Biochemist: The target is a GIY-YIG nuclease family protein from Gammaproteobacteria: MTRRKANQYFHVYILVSQSAESVVKVGKANNLSRTRSLARMGYAGRHDWSHIASFPMNSNHEALALESLVIAKLSNQGYKLPRMSWTNLINGKPSYADECFSCSAEHAITVANEMASLIEQHI

The starting minibinder is: MKSELERIFEKNKGKEEVVKEFIKENGMSKVKEIVEENDEDKGELILLFIRKYRTQILAKMDKEEIILFVQFLKIFEEKYPEKSELFDDED

In silico complex, binder last:
């Protein structure tokens, strides 16, 4: 099936949830409603996800590269939280959250800027 | 319910160590060549492996390896646009 030719906004996003303790999520999306969807779903058992930063990319593969590098860097720095089981409240199905971090949002943004700069220098 | 990524990886169980040794011995330049040579199954398995073990693989890459990683993803997306969902967030 051929997909319609509408352009998509490829970006890496950083979300924060400040329920019991501050948690950062890093992800990739092609629309701006992702934060609201994750909060409604109860991603990682949390409903208060706030959008803190967005890093638009020119392509899906560059967004994936950026997301992957940021996650890898934050994990290597020791900030990755254990994989969490949660229940999607919209569809009732179990899922996992494996992209959550204990660092500050400012630190995640710093790492994302550094990785984006590396990608942009070599396009 | 298992993700699409987990399902594919279970189907290819036992190939993890082969993929790991291939990347360790040959680097990202050789990984990129696999997709350039139209070895779709091997390219997909490598992509899924890199995504699954990204902390161990990507965090240690130097600048040149990052460039090759980006180029690998670009070539894969260009050659196999029908597999673009492998690029999507699984949550």
């Amino acid at each position: 099936m051929t997909r319609r030719k509408a352009n998509q906004y490829f970006h890496v996003y950083i979300l924060v949830s400040q329920s019991a303790e501050s948690v950062v999520k890093v992800g990739k999306a092609n629309n701006l409603s992702r934060t609201r969807s994750l909060a409604r779903m109860g991603y990682a058992g949390r409903h208060d996800w706030s959008h803190i930063a967005s890093f638009p990319m020119n392509s899906n593969h560059e967004a994936l590269a950026l997301e992957s590098l940021v996650i890898a860097k934050l994990s290597n720095q020791g900030y990755k939280l254990p994989r969490m089981s949660w229940t999607n409240l919209i569809n009732g199905k179990p899922s996992y959250a494996d992209e959550c971090f204990s660092c500050s949002a400012e630190h995640a943004i710093t790492v994302a800027n550094e990785m984006a700069s590396l990608i942009e220098q070599h396009i | 319910m298992k993700s699409e990524l987990e399902r594919i990886f279970e189907k290819n169980k036992g190939k993890e160590e082969v993929v790991k040794e291939f990347i360790k011995e040959n680097g990202m330049s050789k990984v990129k060549e696999i997709v350039e040579e139209n070895d779709e199954d091997k390219g997909e398995l490598i992509l899924l492996f890199i995504r699954k073990y990204r902390t161990q693989i990507l965090a240690k890459m130097d600048k040149e390896e990052i460039i090759l990683f980006v180029q690998f993803l670009k070539i894969f997306e260009e050659k196999y646009p029908e597999k673009s969902e492998l690029f999507d967030d699984e949550d």

Structural biologist: Every structure and every effect on binding here is a computer's prediction about the interface, not a measurement.

Biochemist: The first binder mutant changes alanine 59 to histidine, leucine 73 to tryptophan and aspartate 91 to histidine. On the target, the originals touch Ala72 and Asn76, Leu64 and Ala65, and Lys25 and Arg34, respectively.

Structural biologist: It is predicted to bind far more weakly, so the parent sequence stays. The tryptophan adds target His61, but position 91 trades its salt bridges for hydrogen bonds. Added bulk or lost charge could be responsible.

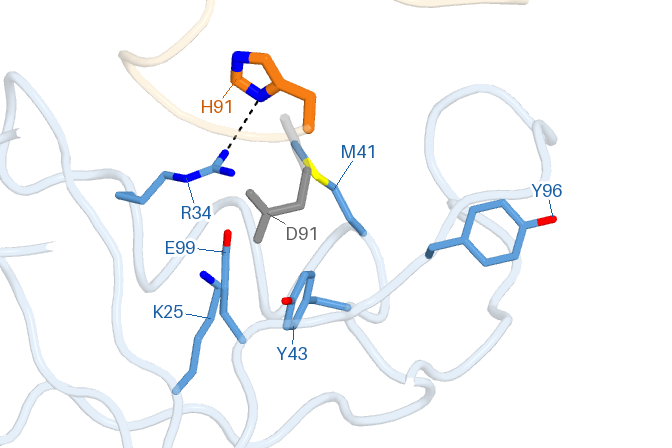
Aspartate 91 to histidine near target Lys25 and Arg34, with the old side chain gray, the new orange and target residues blue. Dashes in these pictures mark polar contacts in a single prediction; the text follows the consensus of the predictions, so the two can differ.

Biochemist: What about arginine 54 to tryptophan, leucine 73 to glycine and aspartate 89 to threonine? The arginine meets target Ile71 and Glu99, the leucine Leu64 and Ala65, the aspartate Lys25.

Structural biologist: Predicted binding is much worse. The binder cannot be placed reliably, so no contacts explain why.

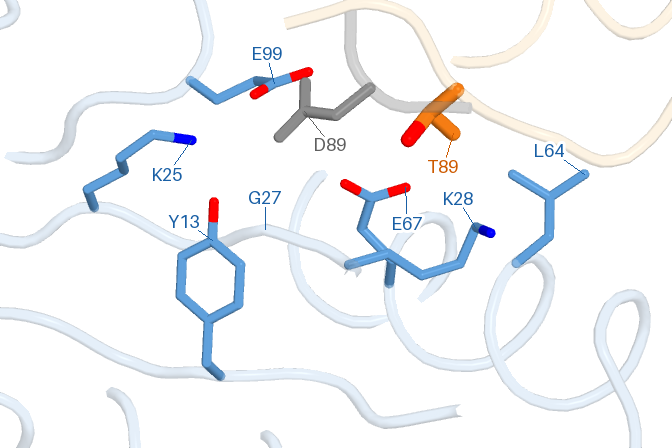
Aspartate 89 to threonine near target Lys25, Glu67 and Glu99.

Biochemist: And leucine 58 to isoleucine, against target Ser68?

Structural biologist: It is predicted to bind about equally well. Isoleucine also reaches target Leu69 and Ala72, and seems an equivalent hydrophobic filler.

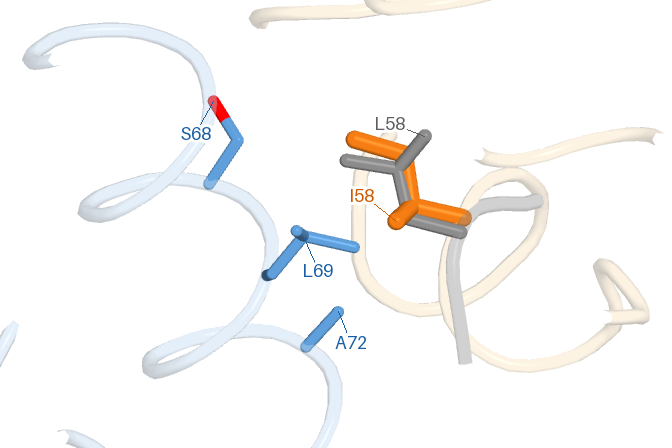
Leucine 58 to isoleucine beside target Ser68, Leu69 and Ala72.

Biochemist: Take arginine 51 to serine, leucine 73 to methionine and serine 84 to alanine. The leucine rests on target Leu64 and Ala65; the others only graze the target.

Structural biologist: That mutant is predicted to bind far worse. Methionine merely brushes the patch and binder Arg54 loses its salt bridge, both plausible costs.

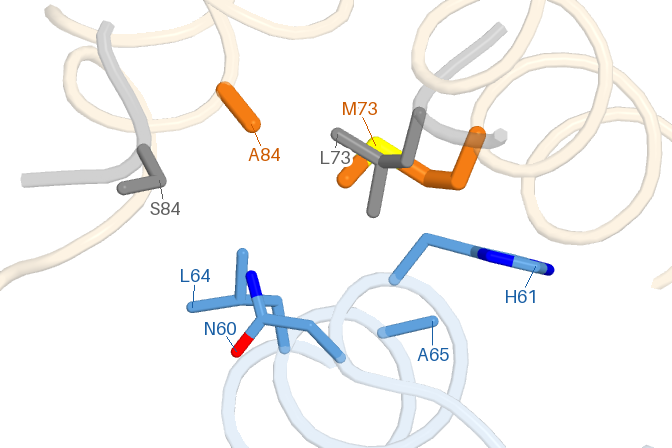
Leucine 73 to methionine and serine 84 to alanine near target Asn60 and Leu64.

Biochemist: How about glutamate 6 to serine, arginine 54 to methionine and alanine 59 to glutamate? The first two pair with target Arg83 and Glu99; the alanine touches Ala72 and Asn76.

Structural biologist: Much weaker binding is predicted. The new glutamate hydrogen-bonds to target Asn76, but probably cannot offset the lost salt bridges.

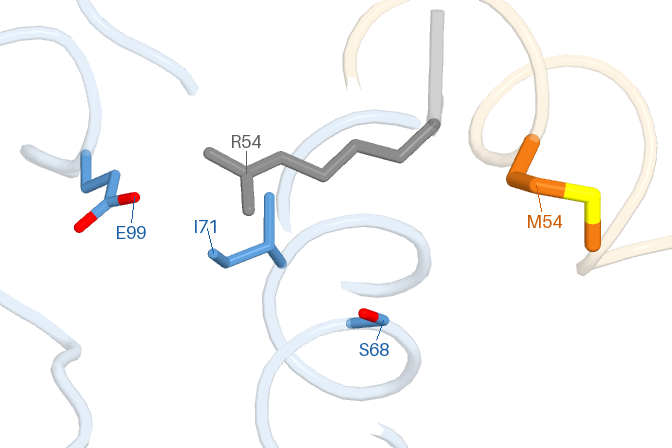
Arginine 54 to methionine near target Ile71 and Glu99.

Biochemist: Next come glutamate 6 to tryptophan, leucine 73 to tyrosine and lysine 74 to glutamate, where the originals meet target Arg83, Leu64 and His61.

Structural biologist: This is predicted to bind much worse. The binder shifts and its fourth helix loses target Ile71, Ala72 and Ser75, perhaps because tyrosine fits poorly.

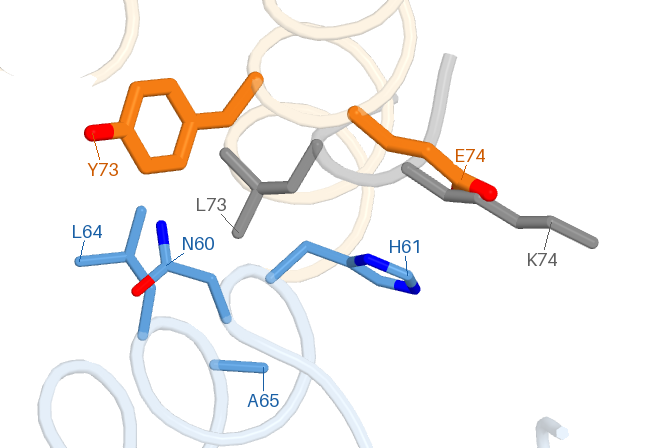
Leucine 73 to tyrosine and lysine 74 to glutamate near target His61 and Leu64.

Biochemist: And leucine 58 to serine, isoleucine 67 to glutamine and phenylalanine 69 to glycine? Leucine and phenylalanine share target Ser68; isoleucine touches His122.

Structural biologist: It is predicted to bind more weakly. Glutamine adds a hydrogen bond to the target backbone, but the two small replacements give up packing, the likely cost.

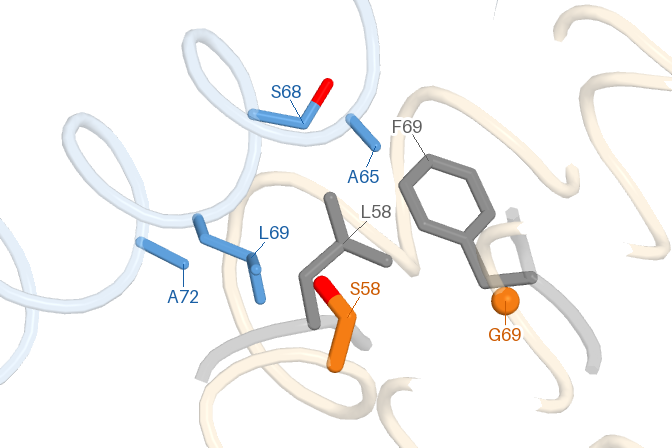
Leucine 58 to serine and phenylalanine 69 to glycine near target Ser68 and Leu69.

Biochemist: What does lysine 63 to arginine do, against target Leu118?

Structural biologist: Predicted binding hardly changes. The contact persists, presumably because both side chains have long hydrocarbon stems.

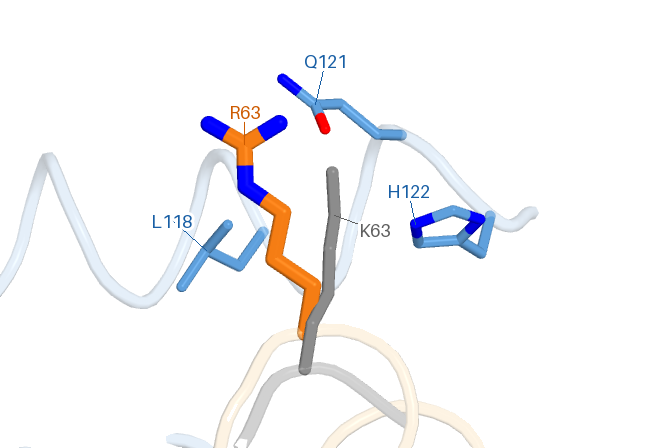
Lysine 63 to arginine beside target Leu118.

Biochemist: Consider glutamate 6 to leucine, leucine 73 to phenylalanine and phenylalanine 87 to leucine. The glutamate pairs with target Arg83; the others share Leu64.

Structural biologist: The mutant is predicted to bind far more weakly. Position 87 keeps its backbone hydrogen bond to target Lys28, but contacts with Arg83, Ile71, Ala72 and Ser75 go. Reshaping one hydrophobic patch may disturb its neighbours.

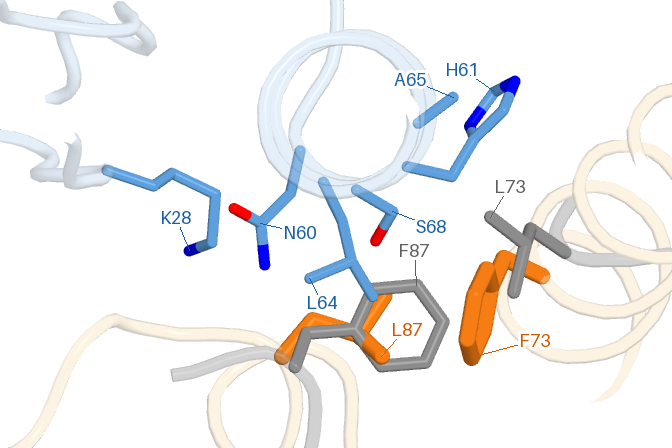
Phenylalanine 87 to leucine and leucine 73 to phenylalanine around target His61 and Leu64.

Biochemist: What of arginine 51, arginine 54 and lysine 63, each to leucine? The first grazes target Leu64, the second meets Ile71 and Glu99, the third Leu118.

Structural biologist: Far worse binding is predicted. Position 63 adds target His122, but the binder shifts and neither other leucine holds a contact. Losing the charge pair with Glu99 probably matters.

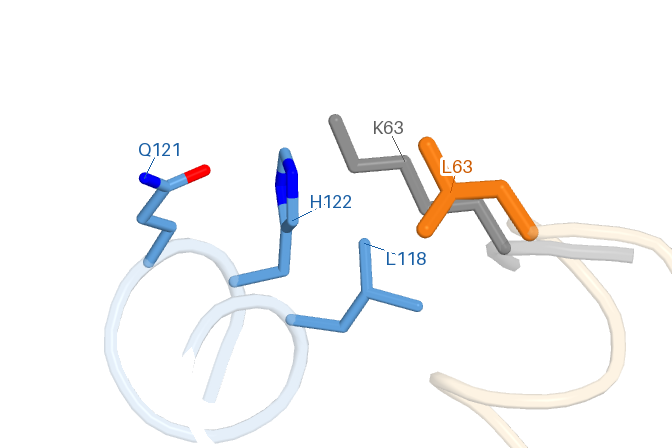
Lysine 63 to leucine near target Leu118 and His122.

Biochemist: And leucine 5 to arginine, in the first helix, with no lasting target contact?

Structural biologist: It is predicted to bind more tightly and becomes the parent sequence. Arginine has no steady partner either, so contacts don't explain the gain.

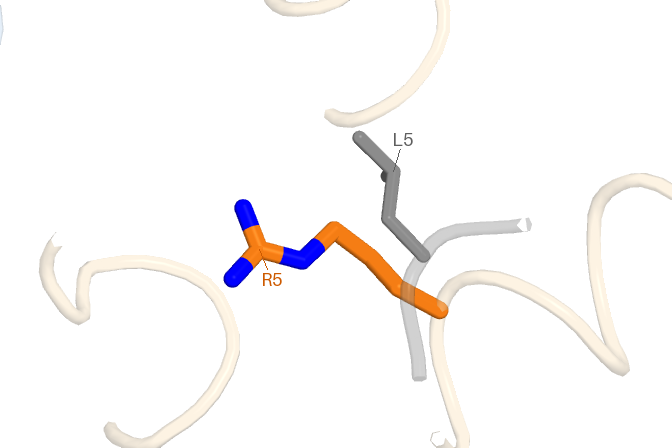
Leucine 5 to arginine, with no target residue close enough to draw.

Biochemist: Now glutamate 6 to glutamine, isoleucine 66 to leucine and glutamate 90 to aspartate. Here the first has no stable partner, the second touches target Leu69, and the third lies near Glu99.

Structural biologist: This is predicted to bind better, and all three mutations join the parent sequence. The new residues gain no contacts, but binder Arg54 adds a salt bridge to target Glu67. That may help, though no single mutation can be credited.

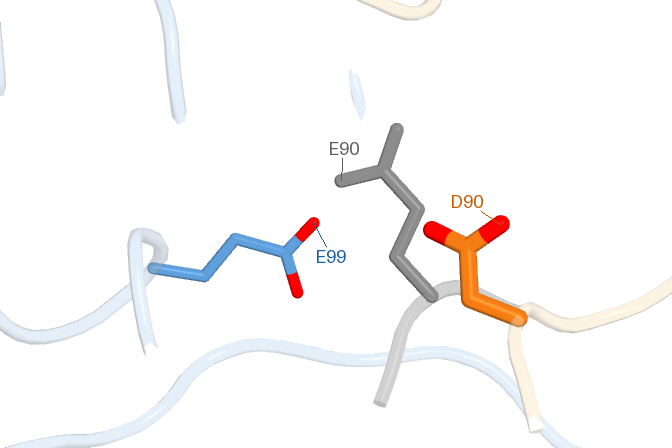
Glutamate 90 to aspartate near target Glu99.

Biochemist: How about arginine 54 to glutamine, leucine 58 to glutamine and isoleucine 67 to lysine? The arginine bridges target Glu67 and Glu99, the leucine touches Ser68, the isoleucine Leu118 and His122.

Structural biologist: It is predicted to bind much more weakly. Both glutamines touch target Ser68 but cannot form salt bridges, and lysine only skims His122. Lost charge pairing and packing probably both contribute.

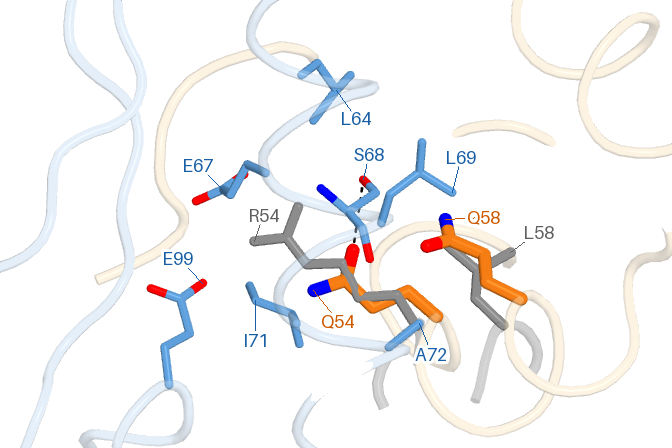
Arginine 54 and leucine 58, each to glutamine, near target Glu67, Ser68 and Glu99.

Biochemist: And valine 70 to leucine, among target Ala65, Leu69 and Ile119?

Structural biologist: Predicted binding is worse. Leucine leaves Ala65 and reaches target Leu118 and Ile123, while binder Gln71, Leu73 and Lys74 lose contacts. The larger side chain may nudge their helix away.

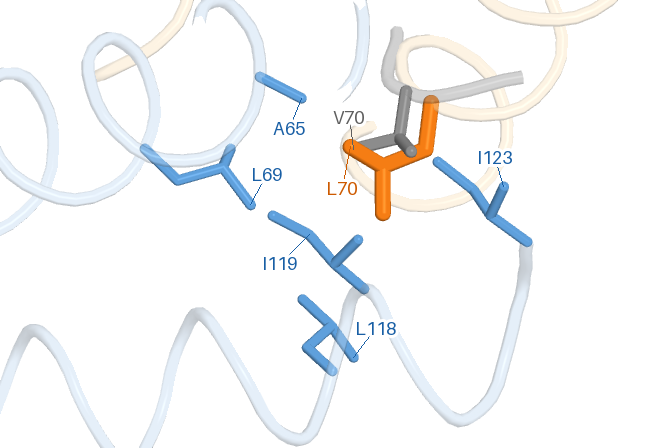
Valine 70 to leucine among target Ala65, Leu69 and Ile119.

Biochemist: What about threonine 55 to aspartate, against target Lys80?

Structural biologist: It is predicted to bind much as before and is not kept. A salt bridge to Lys80 forms, perhaps only repaying the cost of shedding water.

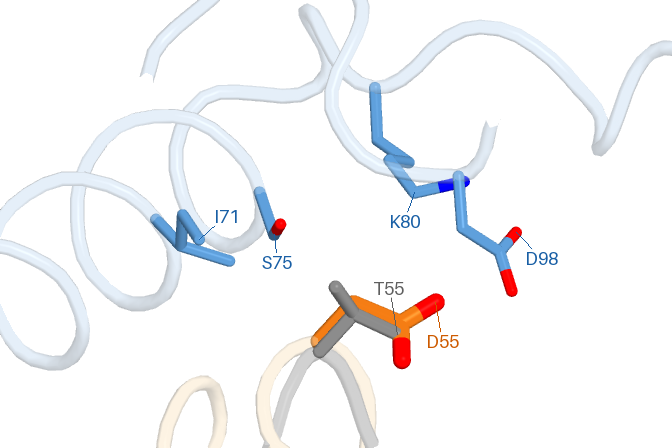
Threonine 55 to aspartate beside target Lys80.

Biochemist: And aspartate 89 to threonine alone? The aspartate now pairs with target Lys28 and contacts Ala29 and Asn30.

Structural biologist: Predicted binding is essentially unchanged, and the parent sequence stays. Threonine just brushes Lys28, suggesting those tail contacts contribute little.

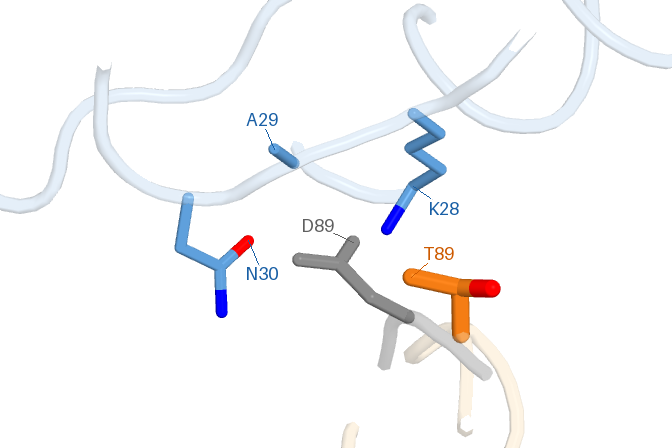
Aspartate 89 to threonine near target Lys28, Ala29 and Asn30.

Biochemist: Take glutamate 16 to aspartate, alanine 59 to glycine and leucine 66 to isoleucine. The first has no steady partner, the second touches target Ala72 and Asn76, the third grazes Leu69.

Structural biologist: It is predicted to bind similarly, so none carries forward. Isoleucine settles against target Leu69, Met115 and Leu118, possibly balancing lost contacts with Ala72 and Glu67.

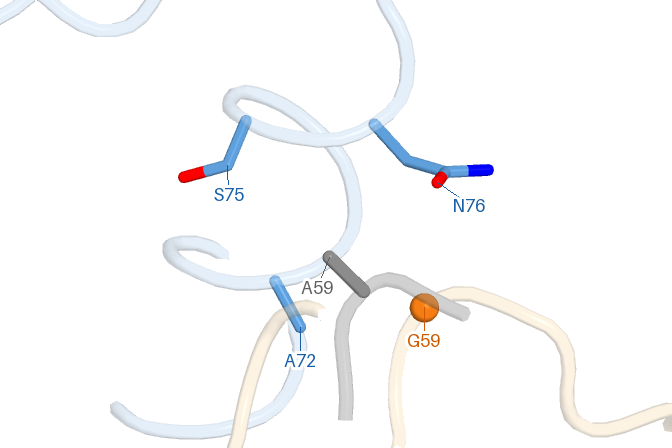
Alanine 59 to glycine near target Ala72 and Asn76.

Biochemist: What of arginine 54 to glutamine, isoleucine 67 to lysine and serine 84 to methionine? Their target partners include Glu67 and Glu99, Leu118 and His122, and Arg4, respectively.

Structural biologist: The mutant is predicted to bind far worse. The binder shifts, with glutamine on target Ile71, lysine on Ile123 and methionine on Asn60 and His61. The arginine's lost salt bridges are again suspects.

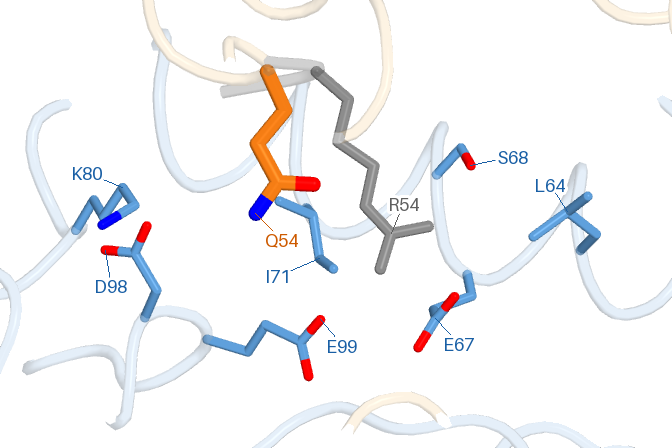
Arginine 54 to glutamine near target Glu67, Ile71 and Glu99.

Biochemist: And arginine 51 to lysine, leucine 58 to asparagine and aspartate 89 to glutamine, where the originals touch target Leu64, Ser68 and Lys28?

Structural biologist: Binding is predicted to be much weaker. The binder moves and all three positions largely disengage. Since position 89 tolerates threonine, the other mutations seem likelier causes.

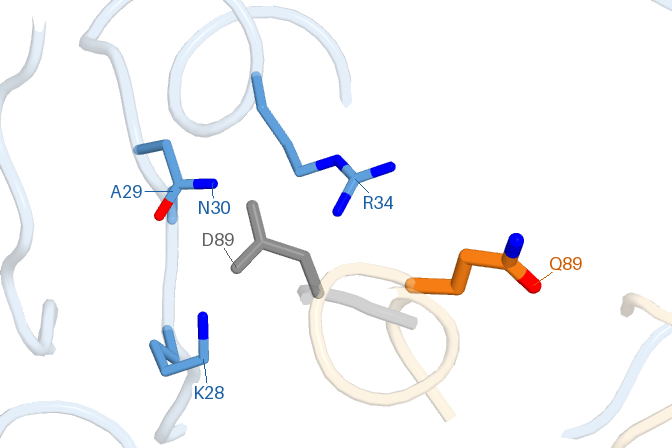
Aspartate 89 to glutamine near target Lys28 and Asn30.

Biochemist: Which design comes out best?

Structural biologist: The one carrying leucine 5 to arginine, glutamate 6 to glutamine, isoleucine 66 to leucine and glutamate 90 to aspartate. It is predicted to bind far more tightly than the start: MKSERQRIFEKNKGKEEVVKEFIKENGMSKVKEIVEENDEDKGELILLFIRKYRTQILAKMDKEELILFVQFLKIFEEKYPEKSELFDDDD

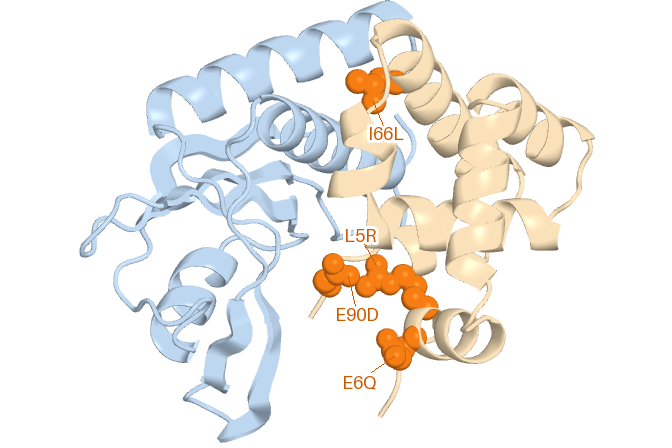
The final complex, with the target pale blue, the binder pale orange and changed side chains as orange spheres.

Biochemist: So what does this target want?

Structural biologist: The predictions favor two binder helices covering the target helix from Asn60 to Asn76 and reaching Leu118 and His122. They favor arginine at binder position 54, pairing with target Glu67 and Glu99, alongside closely fitted hydrophobic binder residues: leucine or isoleucine at 58, Ile67, Phe69, Val70, Leu73 and, in the tail, Phe87. Positions 55, 63 and 89 tolerate some change.

They disfavor enlarging Val70 to leucine, replacing Arg54 or Leu73, and putting polar side chains at 58 or 67. Only the Val70 warning rests on a single mutation; the others are inferred from combinations.